# Mutating a minibinder against LrpA

A tyrosine, flanked in sequence by an asparagine and an arginine, is the one aromatic residue of this site on LrpA, an HTH-type transcriptional regulator from Ktedonobacterales. It belongs to a strand, and the site also takes in a helix bearing leucines and aspartates.

Target sequence, possibly one domain of the protein: MIQLDAVDKAILRELRENSRLSIRKLAEKVHMTAPAVNERVRRLEEQGIITRYTIQIDRSKLASAGQMMAFVQVMVESSDHRSFLRFAQNCAEIIEYYRIAGDACYLLKIQAPDTTALDEFLDRLLRYGNYRLNLVISGSVKEMEPID

Starting minibinder, 70 residues: RLDDFFRNRRIHEVRYLSDEEINGQPFEAYLVILERKGRIFGVESLYDKENDRWLLFTIENKEFLRARLQ

Backbone model:
Amino acid sequence: MIQLDAVDKAILRELRENSRLSIRKLAEKVHMTAPAVNERVRRLEEQGIITRYTIQIDRSKLASAGQMMAFVQVMVESSDHRSFLRFAQNCAEIIEYYRIAGDACYLLKIQAPDTTALDEFLDRLLRYGNYRLNLVISGSVKEMEPID
Amino acid sequence: RLDDFFRNRRIHEVRYLSDEEINGQPFEAYLVILERKGRIFGVESLYDKENDRWLLFTIENKEFLRARLQ
């Protein structure tokens, strides 16, 4: 188990807000020298606390902005879970999937370009079980959980 | 368009559910029971009276639909 000190947490918070910060600018924000911050960042990467750097994209501004987005609950028969997971890993429409508690076995976040593609996806999904799809009408993504 | 989803399907029932409001716009909510390739589906749809169009809301197949049809 790895414990993060206050400086480590401050570094993670600043990098989460802007991962393009130079080591010098990051050092200014956390009140340390650049070599000390650089060593801290490298350690966080080596320990696997920082796994990778990525970007967030506002898809509403892309040419593909007409995509349908939905959440799907799926009841998968106990003998079908392994095949379902292979399907989910290889299915382009499935953006995220989770095993969940309750009546349904999985919760999926999906995207499809139109109703035809959605219909075809649902046909494939039926091989694994009954489902309930909720179309996303609107939404917002909030800041991720605080680093404590 | 989302109302294209109803094209090429046999509609068995359209059941009014409620009035809804989304972002200040009024809608009527319906449960549409339809058949496709021998399977029964329930589609909760929003009808936008001002623009005369349907928005898909929820699609449920047989197992989930049974609880709604009591």

All structures and effects here were predicted by a model, and none was checked by experiment. Each round mutated the baseline, the best design up to that point, and was compared with it. Mutations always refer to the binder. The first baseline was the starting design, which could not be placed reliably on the target.

## Round 1: F41Y

F41Y left computed binding about level. The mutation added a hydroxyl to an aromatic ring on the binder's third strand, and the tyrosine only grazed target L126 and Y131. With no reliable starting complex, there were no earlier contacts to compare. The baseline stayed.

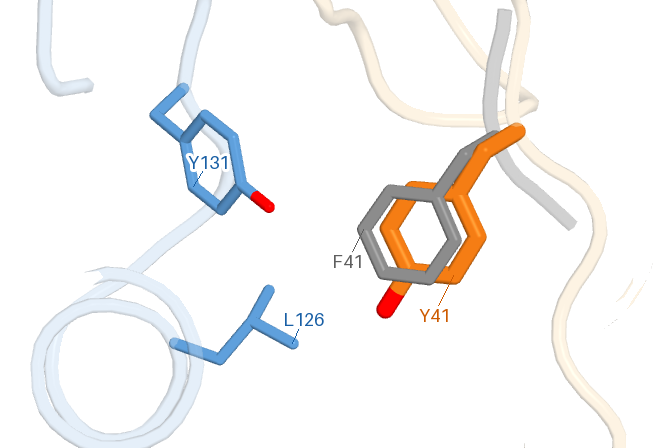
F41Y near target L126 and Y131, with the old side chain in gray, the new one in orange and target residues in blue. The close-ups each come from a single predicted structure, whose polar contacts are dashed; the text counts only contacts that most of the models share.

## Round 2: L56V

With L56V, computed binding went down. Valine shortened a hydrophobic side chain on the fourth strand, but the binder's position was uncertain both before and after, so contacts could not explain the drop. The mutation was discarded.

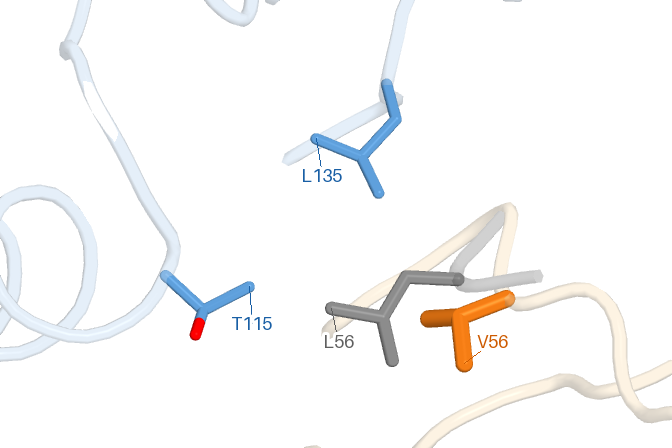
L56V with target T115 and L135.

## Round 3: R9L and I22T

R9L and I22T together lowered computed binding. One removed a positive charge from a loop, and the other made a first-strand position smaller and more polar. The binder still lacked a dependable placement, and neither mutation could be singled out. Neither was kept.

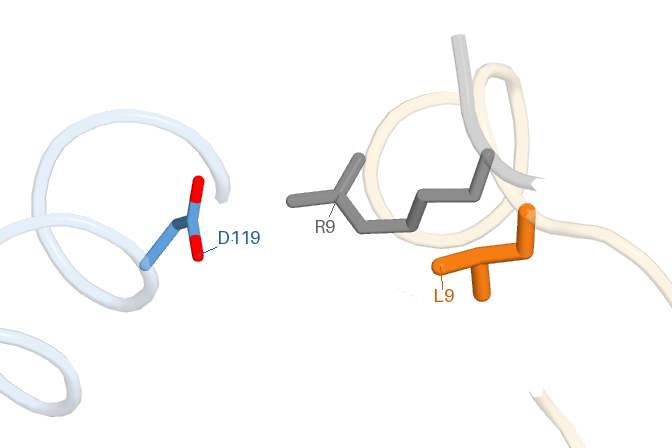
R9L near target D119.

## Round 4: F57A and N61S

After F57A and N61S, computed binding went up sharply, and the binder took a definite position on the target. A57, on the fourth strand, formed a backbone hydrogen bond with the backbone of target L135. S61, in the following loop, lay against target N130 and Y131, hydrogen-bonded to both, and paired its backbone with that of Y131.

The binder's strand now ran alongside the target's, as in a shared sheet. Smaller side chains may have let the backbones approach, although the two mutations were never tried separately. This design became the baseline.

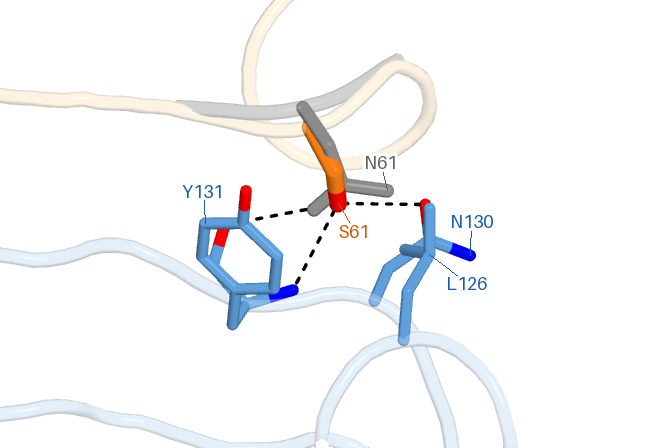
N61S with target L126, N130 and Y131.

## Round 5: I59L

I59L sent computed binding far down. In the middle of the paired strand, I59 had rested against target L122 and Y131 and made a backbone hydrogen bond with L133. With leucine, the complex was no longer reliably predicted. The two side chains are the same size, so shape probably mattered: isoleucine branches next to the backbone, which suits strands. I59 was retained.

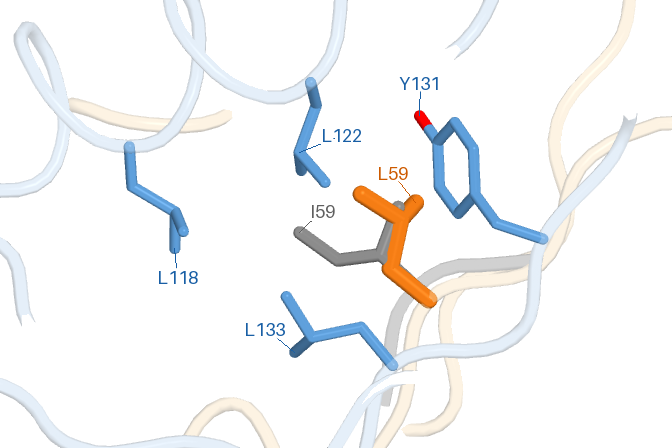
I59L among target L118, L122, Y131 and L133.

## Round 6: L56F

Computed binding fell with L56F. Leucine had contacted target L135, whereas phenylalanine also reached M68 and L118. Farther along the interface, however, binder K62 lost its backbone hydrogen bond to target N130. The larger ring may have shifted the strand enough to loosen its other end. Despite the wider hydrophobic contact, the baseline did not change.

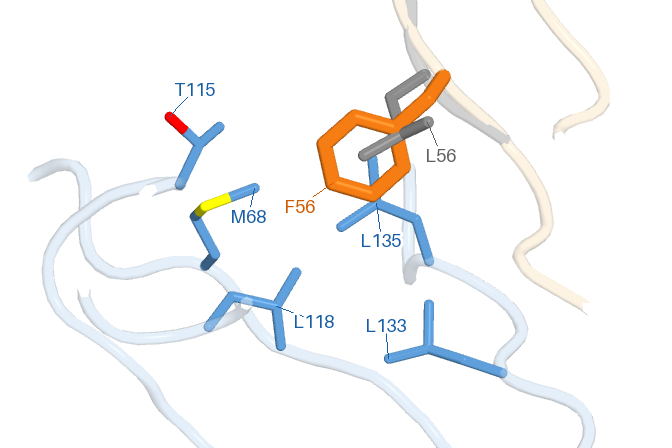
L56F with target M68, T115, L118, L133 and L135.

## Round 7: R36L and L56F

Combining R36L with L56F drove computed binding steeply down. R36, on the second strand, had formed salt bridges with D119 and D123 on the target helix, and L56 had contacted target L135. The mutant had no trustworthy placement. Since L56F alone had cost less, the extra damage probably came from putting leucine opposite two acidic side chains. The pair was dropped.

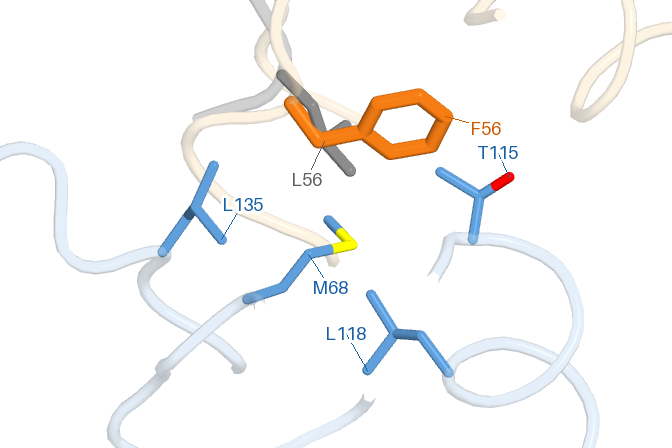
L56F with target M68, T115, L118 and L135.

## Round 8: R36I and F41I

R36I with F41I brought a large fall in computed binding. The salt bridges from position 36 to target D119 and D123 gave way to a glancing contact with D119. At position 41, phenylalanine had lain against target L126 and Y131, while isoleucine only brushed Y131. A charged interaction and a hydrophobic one had faded together, so this round alone could not separate them. Both mutations were set aside.

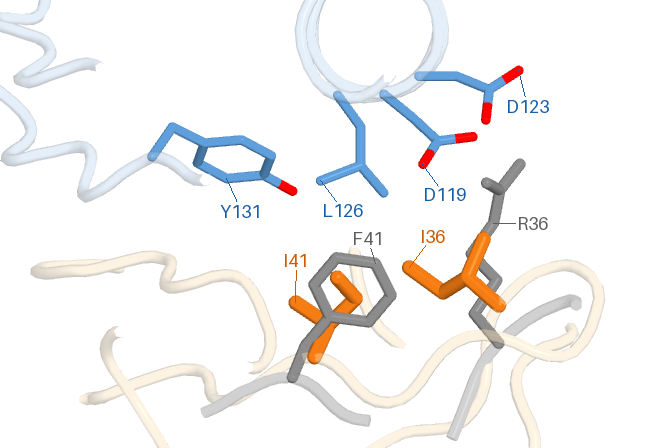
R36I and F41I with target D119, D123, L126 and Y131.

## Round 9: F5L and E60R

With F5L and E60R, computed binding went down heavily. F5, in the first helix, had rested on target T115, and E60, on the fourth strand, had lain against target R132 in a salt bridge. The mutant could not be positioned with confidence. Placing arginine opposite arginine plausibly turned attraction into repulsion, though F5L may have contributed. The baseline held.

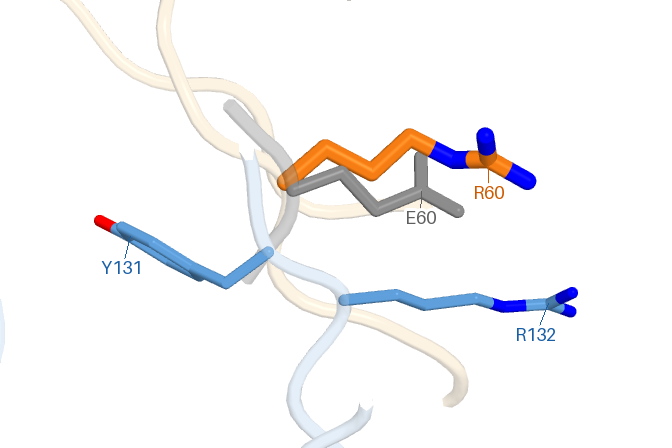
E60R beside target Y131 and R132.

## Round 10: F5L and F41Y

F5L paired with F41Y reduced computed binding. Leucine only skimmed target T115, where phenylalanine had made firm contact, and Y41 kept no stable contact in place of those with target L126 and Y131. Binder R68 also came close to the like-charged target R132. Any of these could have contributed, and neither mutation was kept. The milder loss than in round 9 suggested that E60R had done harm there.

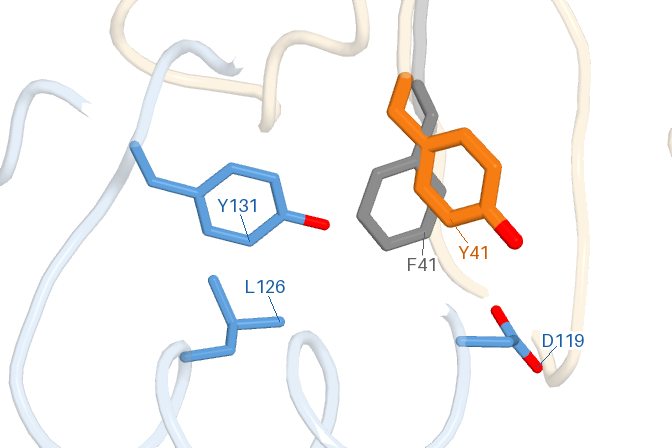
F41Y with target D119, L126 and Y131.

## Round 11: K62R and F64A

Computed binding dropped a long way with K62R and F64A. Both sat in the second helix, where K62 had hydrogen-bonded through its backbone to target N130, and F64 had covered target Q73, M75, N130, Y131 and R132. Afterwards the binding position was uncertain. Arginine preserved both charge and backbone, making the lost ring the likelier cause, but no variant isolated it. The pair was rejected.

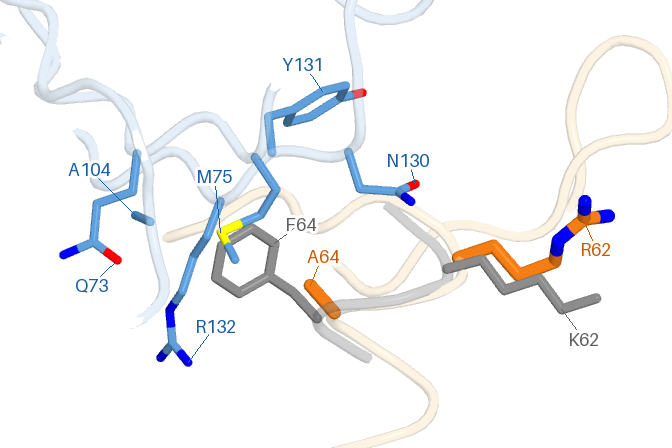
F64A and K62R with target Q73, M75, A104, N130, Y131 and R132.

## Round 12: K37G

K37G took computed binding down. The loop lysine had formed a salt bridge with target D123, and glycine made no lasting contact. Binder K62 and E63 also lost their backbone hydrogen bonds to target N130. Losing the charge, or loosening the loop, may therefore have changed how the whole binder sat. K37 stayed in the baseline.

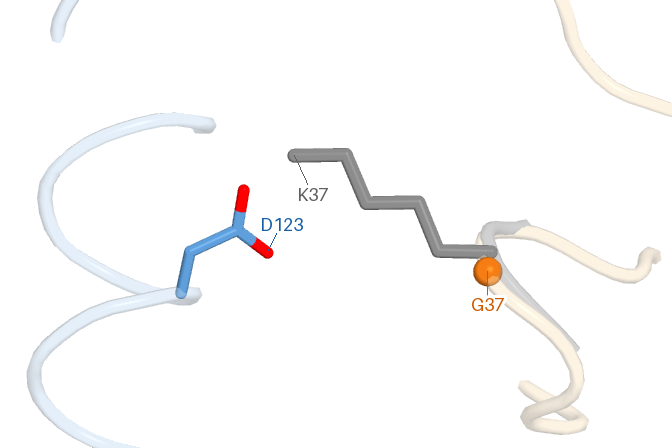
K37G near target D123.

## Round 13: E63G

Computed binding was essentially unchanged by E63G. In the second helix, glutamate had both leaned on target N130 and hydrogen-bonded to it through the backbone. Glycine gave up the first contact but kept the bond, suggesting that the side chain added little. With no clear gain, the mutation was not carried forward.

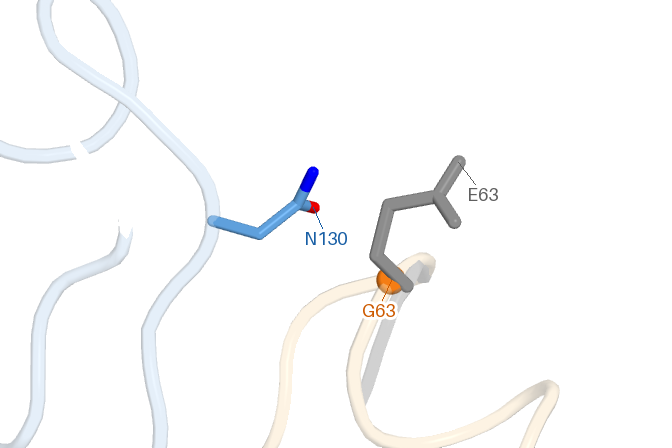
E63G beside target N130.

## Round 14: L56V and S61H

L56V and S61H together cut computed binding severely. L56 had contacted target L135, and S61 had been hydrogen-bonded to target N130 and Y131. No reliable complex remained. Histidine may have been too bulky for the space serine occupied, but L56V had also been unfavorable in the starting design, so the loss could not be pinned on either. The baseline was unchanged.

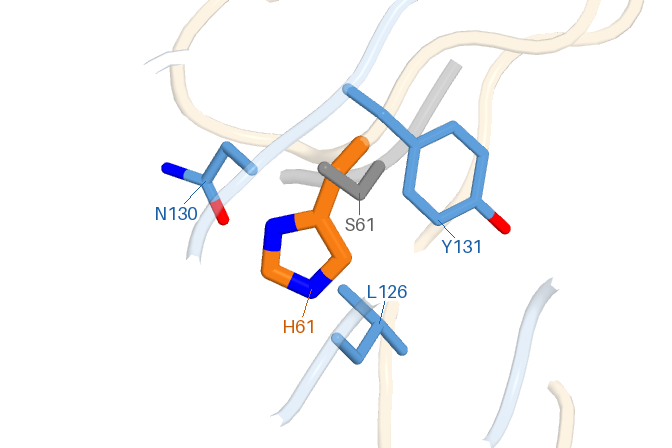
S61H with target L126, N130 and Y131.

## Round 15: F41I

On its own, F41I held computed binding roughly steady. The ring's contacts with target L126 and Y131 shrank to a light touch on Y131, while binder F5 gained contact with target D119, perhaps in compensation. This tolerance pointed to R36I as the main cause of the fall in round 8. The baseline kept F41.

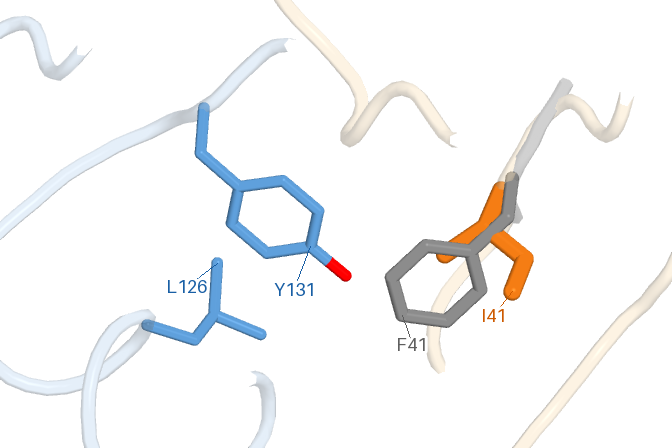
F41I near target L126 and Y131.

## Round 16: R1S

With R1S, computed binding went up. Arginine at the binder's N-terminus had made only marginal contact with target T115, whereas serine hydrogen-bonded to it through the backbone. A shorter side chain may have let the end of the chain settle closer to the target helix. R1S entered the baseline.

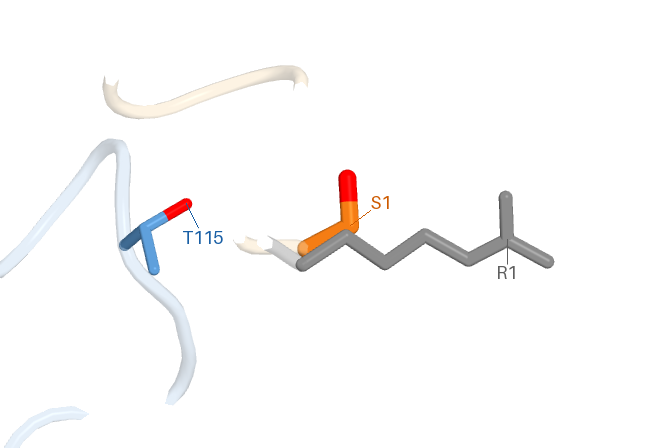
R1S beside target T115.

## Round 17: N23D and T58V

N23D and T58V raised computed binding. Loop position 23 kept its hydrogen bond to target S138, now with a charged side chain. On the fourth strand, position 58 lost its hydrogen bond to target N134 and only grazed R132, L133 and N134. These contacts did not explain the gain. Aspartate may have been a better hydrogen-bond acceptor, or valine may have steadied the strand. Both were carried forward.

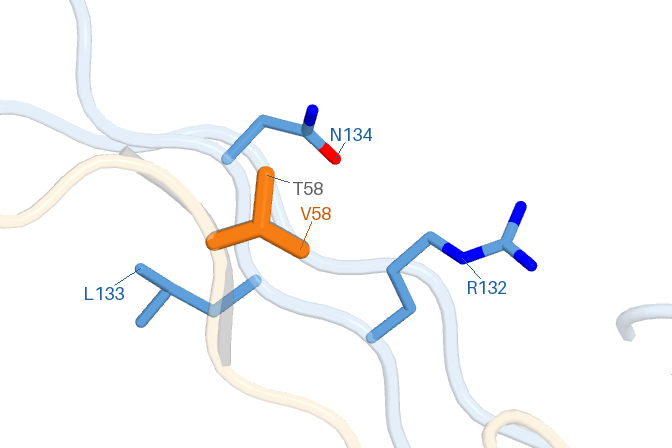
T58V with target R132, L133 and N134.

## The final design

The best design came from round 17 and carried R1S, N23D, F57A, T58V and N61S. Its computed binding was far above that of the start, and its interface was confidently predicted, although the S1 bond to target T115 was no longer among its contacts.

Final sequence: SLDDFFRNRRIHEVRYLSDEEIDGQPFEAYLVILERKGRIFGVESLYDKENDRWLLAVIESKEFLRARLQ

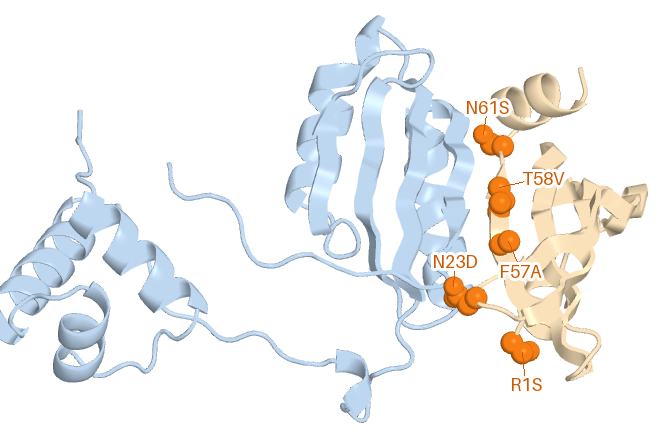
The final complex, with the target in pale blue, the binder in pale orange and side chains that differ from the start as orange spheres.

## What the target wants

The predictions favored a binder strand paired with the target's, with backbone bonds from A57, I59 and S61 to target L135, L133 and Y131. They favored small side chains at 57 and 61, judged as a pair, isoleucine at 59 against target L122 and L133, and leucine at 56 against L135. Beyond the strand, the ring of F64 covered the target surface around M75 and Y131.

Complementary charge appeared to support this pairing. Binder R36 and K37, joined by R9 in the final design, met target D119 and D123, while E60 faced target R132. At the margins, serine was preferred to arginine at position 1, and D23 with V58 was favored as a pair. Binder positions 41 and 63 tolerated isoleucine and glycine, respectively.

The predictions argued against removing the positive charge at 36 or 37, replacing I59 even with leucine, and either shortening or enlarging L56. Arginine at 60, histidine at 61 and alanine at 64 also looked risky, though each was tried only alongside another mutation.